The surface this nanobody covers is a helix near the C-terminal end of its target, together with a neighbouring proline-containing strand and loop. The target is an AMP-binding enzyme from Enterobacterales, or possibly just one domain of it. Every structure and outcome here is computed, and none is measured.

Target sequence: MQIAKIYSLELENILSTYRGVREVAVIPTPSPVYGEEPVAFIVPDGQHHLTSEEILDWLKVKIARFKLPARIIFTRALPRTHNGKVSKQQLKTRLAESIITLSTEDKK

Starting nanobody: QVQLVESGGGLVQAGGSLRLSCAASGFIFNVIMMAWYRQAPGKEREWVAAILASNGRTKYADSVKGRFTISRDNAKNTVYLQMNSLKPEDTAVYYCYVMADDNYWGQGTQVTVSA

Predicted structure:
């Protein structure tokens, strides 16, 4: 049963204000506890060293716990459609394929 | 809006089989992955099996490998879970999940495996 819904635009707007973030896209994914949990894909501006820990610490004082990204994934570029818009479909595909591949290699 | 509806649950003896179905009440655009999760009393919801829409590649949790099979019917936008050699520890509410343009959870169907 889905308990909470993730509003990707809200989290994207907040994350885009963090020093060193050039682009961000947020994908809601299944959560064992909340129904949905966010995964954030971040493109750094290349001038600042970014870590997931620093960004999560900064977010903790700004948003409710269930909205905190379950994962932050740094990438060189976000995939785009022919119209130049970020392709969340391609990001969802990457996550789905990674989950299936990583699960075969998971130690536990 | 679009709803996922699971069916096929029920009470079954250990060693028995059940086939779960999950059908959408309407159109789901650009399906990427379909999956089954389950939640036993007092436990967190856990992943059971998944199938990729693009190539049909499947993956299973270790606890169900060799006993459960996920499959889909592309024409009907339906996903199935064939559960064989059922054990009491398979007792849970089973949820269908679809990742697409939007993401969807079903309402769940109860599976109870008696000793």
């Amino acid at each position: 049963m889905q308990i909470a819904k993730i509003y990707s635009l809200e989290l994207e707007n907040i994350l885009s204000t963090y020093r060193g973030v050039r682009e961000v896209a947020v994908i809601p994914t299944p959560s064992p506890v909340y129904g949905e949990e966010p995964v954030a894909f971040i493109v750094p501006d290349g001038q600042h060293h970014l870590t997931s820990e620093e960004i999560l610490d900064w977010l903790k004082v700004k948003i409710a716990r269930f909205k905190l990204p379950a994962r932050i994934i740094f990438t060189r570029a976000l995939p785009r459609t022919h119209n130049g818009k970020v392709s969340k479909q391609q990001l969802k595909t990457r996550l789905a394929e990674s989950i299936i591949t990583l699960s075969t290699e998971d130690k536990k | 809006q679009v709803q996922l509806v699971e069916s096929g649950g029920g009470l079954v003896q250990a060693g028995g089989s059940l086939r779960l179905s999950c059908a959408a009440s309407g159109f789901i655009f650009n399906v990427i992955m379909m999956a089954w999760y389950r939640q036993a009393p007092g436990k967190e919801r856990e992943w059971v099996a998944a199938i990729l829409a693009s190539n049909g590649r499947t993956k299973y949790a270790d606890s169900v490998k060799g006993r459960f099979t996920i499959s889909r019917d592309n024409a009907k936008n339906t996903v199935y879970l064939q559960m064989n050699s059922l054990k009491p520890e398979d007792t849970a509410v089973y949820y269908c999940y679809v990742m697409a343009d939007d993401n969807y959870w079903g309402q769940g169907t109860q599976v109870t495996v008696s000793a």

Numbering runs sequentially along each chain and follows no antibody scheme. Changes are always in the binder, and each trial is compared with the reference, the best design so far, which is initially the starting nanobody.

The first trial makes M99L, D101E and D102P in CDR3, and predicted binding stays about level with the reference. Leucine packs on target K92 as methionine did. E101 trades hydrogen bonds to target Q89 and K92 for a salt bridge with K92, while P102 makes no steady contact. The changes are not kept.

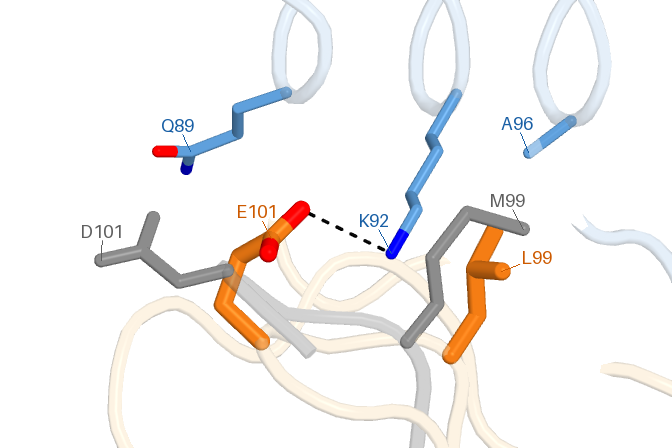
D101E and M99L near target Q89, K92 and A96, with old side chains gray, new ones orange and target residues blue. The close-ups each come from a single predicted structure, whose polar contacts are dashed; the text goes by what most predictions agree on, which may be fewer bonds.

From what the model says, M99F alone likely has little effect on binding. The ring reaches target P30 and A96 as well as K92, but binder Y37 and W105 lose their packing on P30, and D101 loses its hydrogen bond to target Q89. Gains and losses may cancel, and methionine stays.

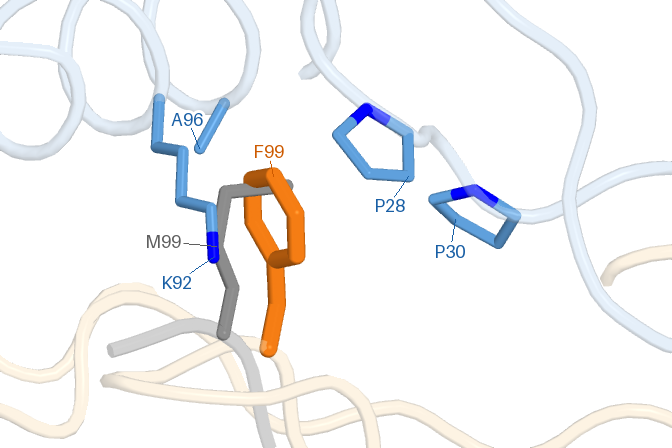
M99F with target P28, P30, K92 and A96.

Once L52R, Y97L and A100V are in the sequence, expected affinity is far lower. No reliable pose emerges, so the cause is uncertain. In the reference, L52 of CDR2 lies against target A96, E97 and I100, a largely nonpolar patch that may suit arginine poorly.

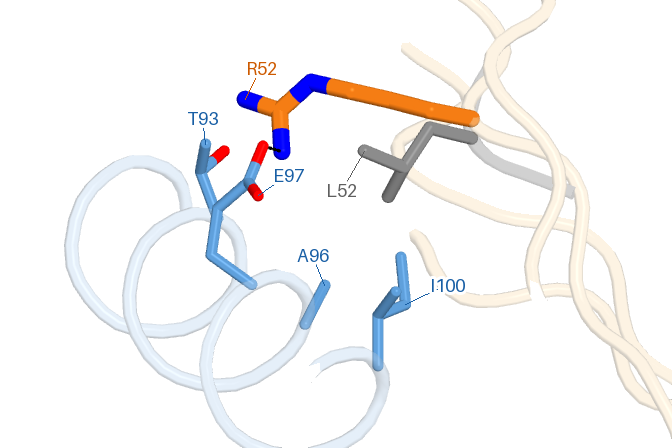
L52R with target T93, A96, E97 and I100.

Relative to the reference, I32L in CDR1 weakens the predicted association. Isoleucine rests on target K92 and T93. Leucine is the same size but branches differently, so shape may matter, though the model cannot place this variant with confidence.

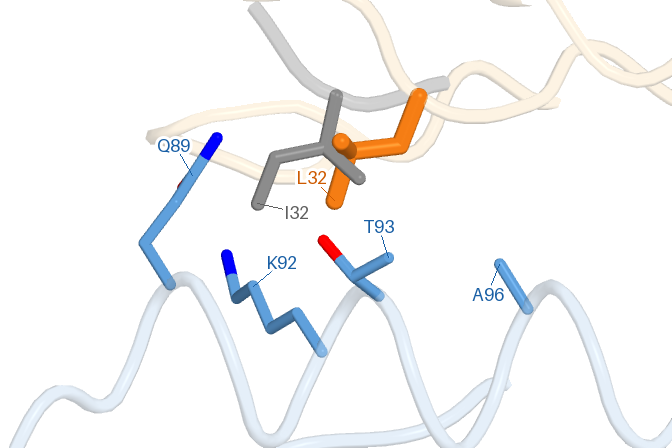
I32L with target Q89, K92, T93 and A96.

Next come F29S, T58S and Y97Q, which the model says likely enhance binding greatly. Binder position 29 has no steady contact before or after, and 58 still only grazes target I100. Q97 packs on target P30 as tyrosine did, but now binder M99 and N103 join it, while Y37 moves to target P32. A slimmer residue at 97 may let CDR3 settle around the proline, although no change is isolated. All three enter the reference.

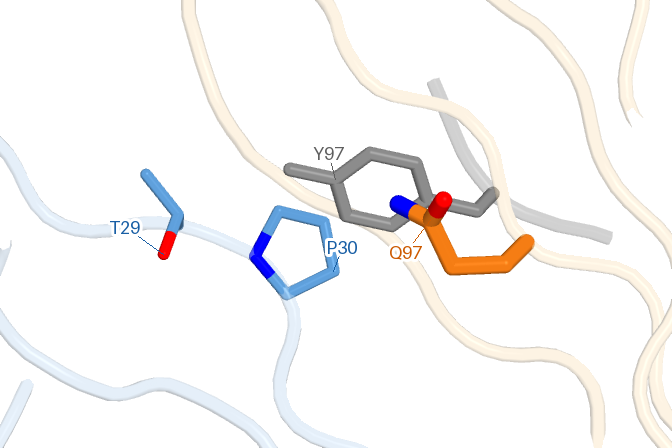
Y97Q with target T29 and P30.

With L52V, M99D and D102N in place, predicted affinity is far lower, and the pose is unreliable. Valine shortens a side chain that lay on the target helix, and aspartate puts charge where methionine packed on target P30 and K92. Either could be costly.

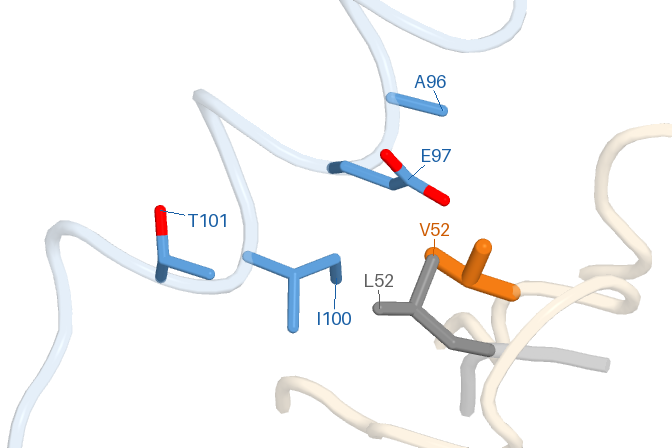
L52V with target A96, E97, I100 and T101.

Compared with the reference, A50N, R57K and D102N weaken the modelled association. K57 only brushes target I100, where arginine packed against it, and both new asparagines make marginal contact. Binder I32 also leaves target T93, and N103 loses its hydrogen bond to target K92. The blame cannot be divided among the three.

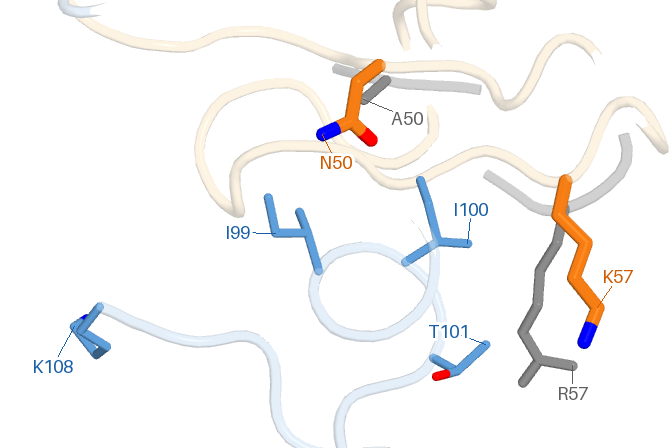
R57K and A50N with target I99, I100, T101 and K108.

By the model's account, L52T, R57Y and N103F likely diminish binding sharply. There is no trustworthy pose to inspect. The trial replaces two residues that cover target I100, along with a CDR3 asparagine that hydrogen-bonds to the target's P28 backbone, E36 and K92. Phenylalanine's ring cannot make those bonds.

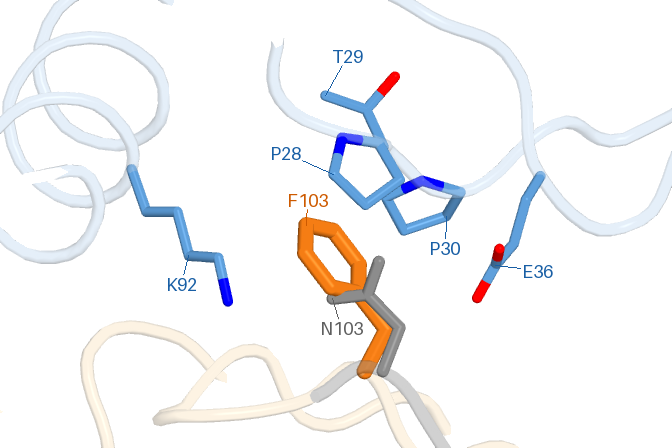
N103F with target P28, T29, P30, E36 and K92.

Once N103S is in on its own, expected affinity is far lower. Serine still touches target E36, but loses all those hydrogen bonds and the packing on target P30. Binder I32 and R57 also lose helix contacts. A small hydroxyl apparently cannot match the reach of an amide that both donates and accepts hydrogen bonds.

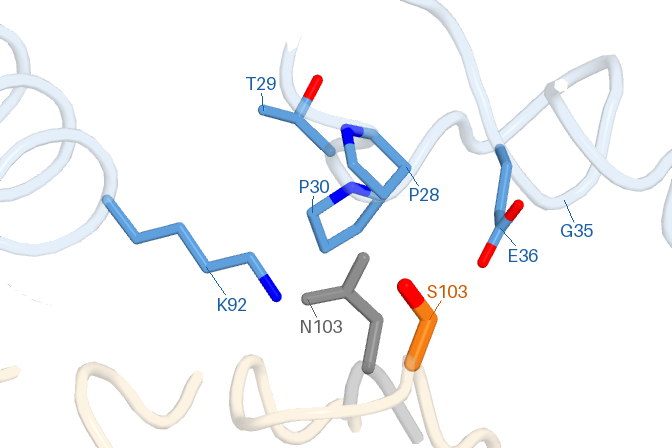
N103S with target P28, T29, P30, G35, E36 and K92.

Against the reference, M99L alone weakens the predicted association. Leucine keeps target P30 but no longer packs on K92, and binder N103 loses its bond to that lysine. With this pose and these neighbours, leucine may be too short to span both.

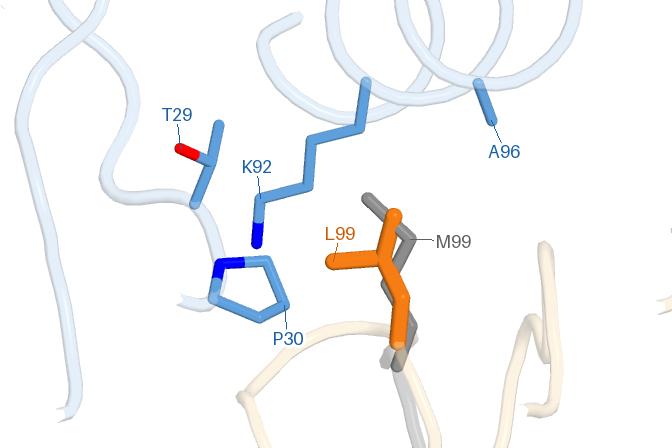
M99L with target T29, P30, K92 and A96.

Tried on the present reference, M99F likely enhances binding, according to the model. The ring keeps target P30 and K92 and adds T29 and A96, bridging strand and helix despite a few losses elsewhere, including binder N103's bond to K92. The same change was neutral earlier, so its value depends on context, perhaps on the room left by Y97Q. F99 joins the reference.

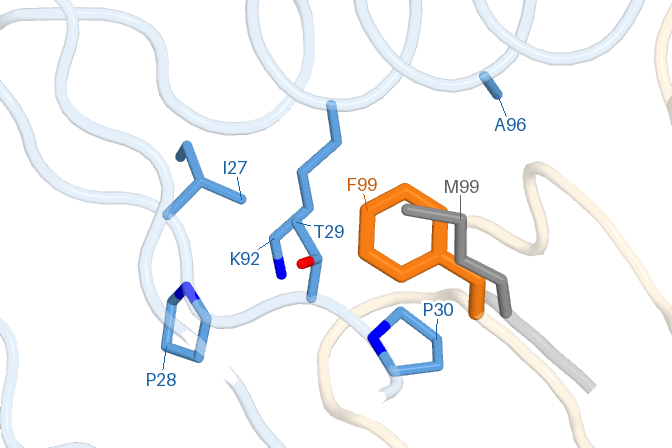
M99F with target I27, P28, T29, P30, K92 and A96.

After S58T, D101S and D102P, predicted affinity is far lower. T58 remains peripheral and S101 still hydrogen-bonds to target K92, but proline gives up the salt bridge that D102 now makes with target K5. That loss, or a stiffer CDR3, may outweigh removing a negative charge near target E36, though the changes are not separated.

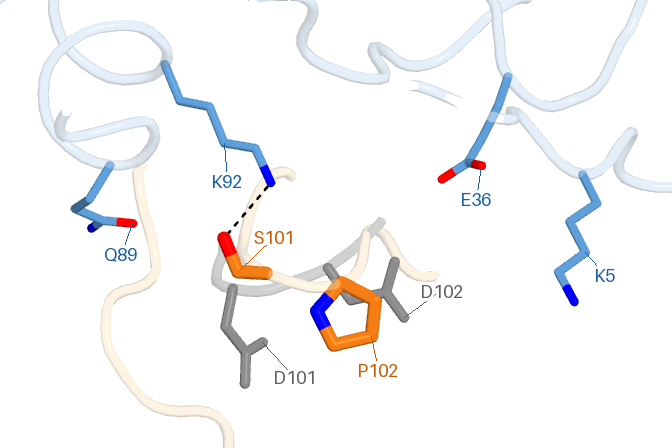
D102P and D101S with target K5, E36, Q89 and K92.

Relative to the reference, M33F in CDR1 weakens the computed association. Methionine covers target A96 and I100, whereas phenylalanine touches only A96, and binder F99 loses its own contact there. Two rigid rings may crowd a spot where a flexible chain fits.

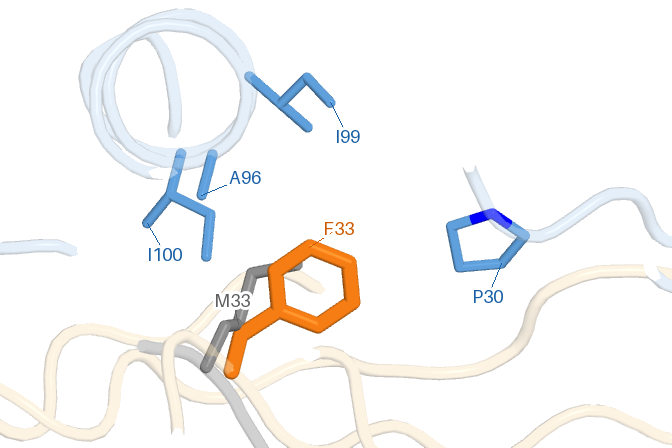
M33F with target P30, A96, I99 and I100.

The model suggests that L52F, S54N and N103L likely diminish binding. F52 loses target I100, and N54 stays marginal. L103 packs along target P28 to P30 but forfeits the hydrogen bonds to P28 and E36. Binder R57 gains a salt bridge with target E97, while K59 loses its backbone bond to target I99. The new contacts seem not to repay the lost ones.

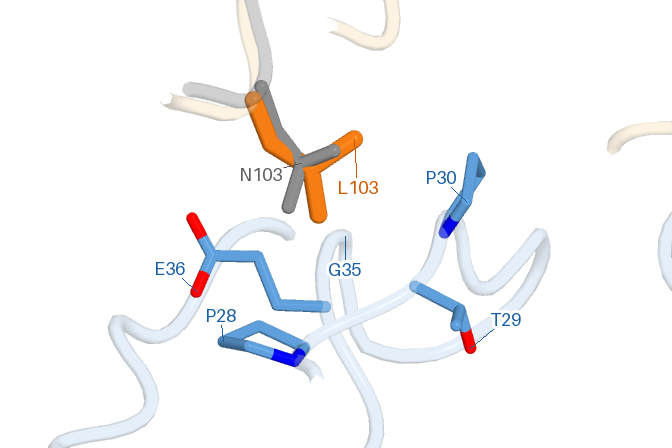
N103L with target P28, T29, P30, G35 and E36.

Once D101N is in the sequence, expected affinity is essentially unchanged. Both residues hydrogen-bond to target K92 through their own backbone, which probably explains why the charge is dispensable. The reference keeps aspartate.

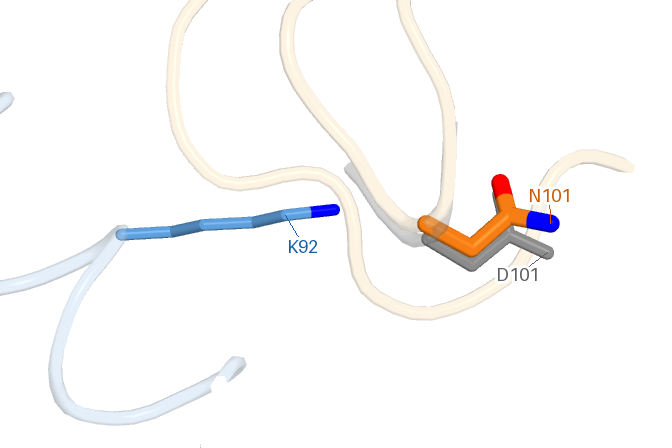
D101N with target K92.

Set against the reference, Q97Y, F99M and D102P greatly weaken the predicted association. The pose shifts, and Y97 hydrogen-bonds to target E36 instead of packing on P30. M99 misses target A96, P102 loses the salt bridge to target K5, and binder Y37 and R45 leave target P32. This fits a role for Q97 and F99, but the proline confounds the comparison.

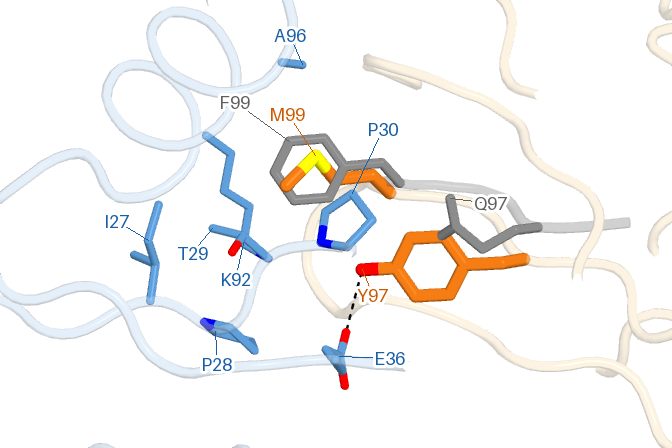
F99M and Q97Y with target I27, P28, T29, P30, E36, K92 and A96.

From what the model says, K59L in CDR2 likely diminishes binding. Leucine keeps the packing on target I100 and S103 and adds T104, but cannot replace lysine's hydrogen bond to the backbone of target I99. That polar anchor at the helix end appears to be worth more than extra packing.

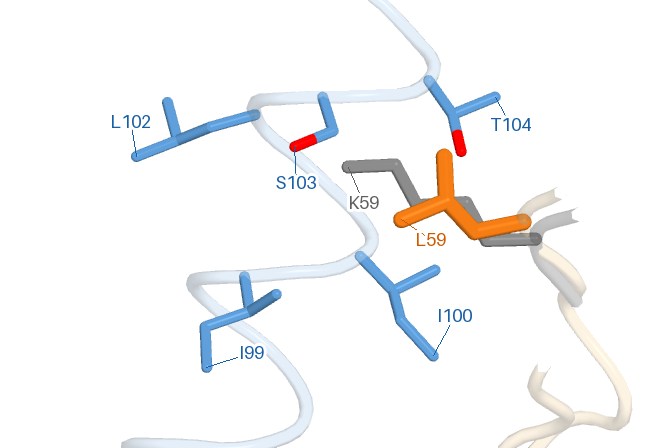
K59L with target I99, I100, L102, S103 and T104.

The best design overall carries F29S, T58S, Y97Q and M99F. It is predicted to bind far better than the start, and its interface is modelled with confidence.

Final nanobody: QVQLVESGGGLVQAGGSLRLSCAASGFISNVIMMAWYRQAPGKEREWVAAILASNGRSKYADSVKGRFTISRDNAKNTVYLQMNSLKPEDTAVYYCQVFADDNYWGQGTQVTVSA

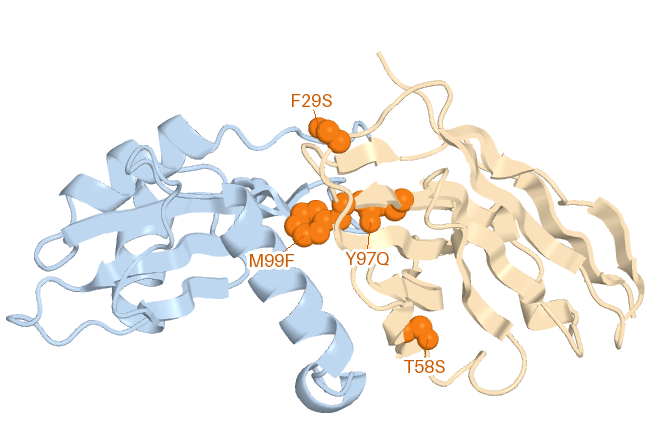
The final complex, with the target pale blue, the binder pale orange and side chains that differ from the start as orange spheres.

For this target, the predictions favor a CDR3 that ties the strand around P30 to the helix at K92 and A96. That means phenylalanine at binder position 99, in the company of Q97, S29 and S58, and asparagine at 103 for hydrogen bonds to target P28 and E36. Binder positions 100 and 101 hold target K92 through their backbones, and 101 accepts aspartate or asparagine. D102 supplies a salt bridge to target K5, though it is never changed alone.

Along the helix, the predictions favor aliphatic packing from binder I32, M33 and L52, with R57 on target I100 and K59 bonding to the target backbone. Framework Y37 and R45 cover target P32. They argue against leucine at binder positions 32, 59 or 99, phenylalanine at 33 and serine at 103. Replacing L52 or putting proline at 102 never improves predicted binding either, but that evidence comes only from combined changes.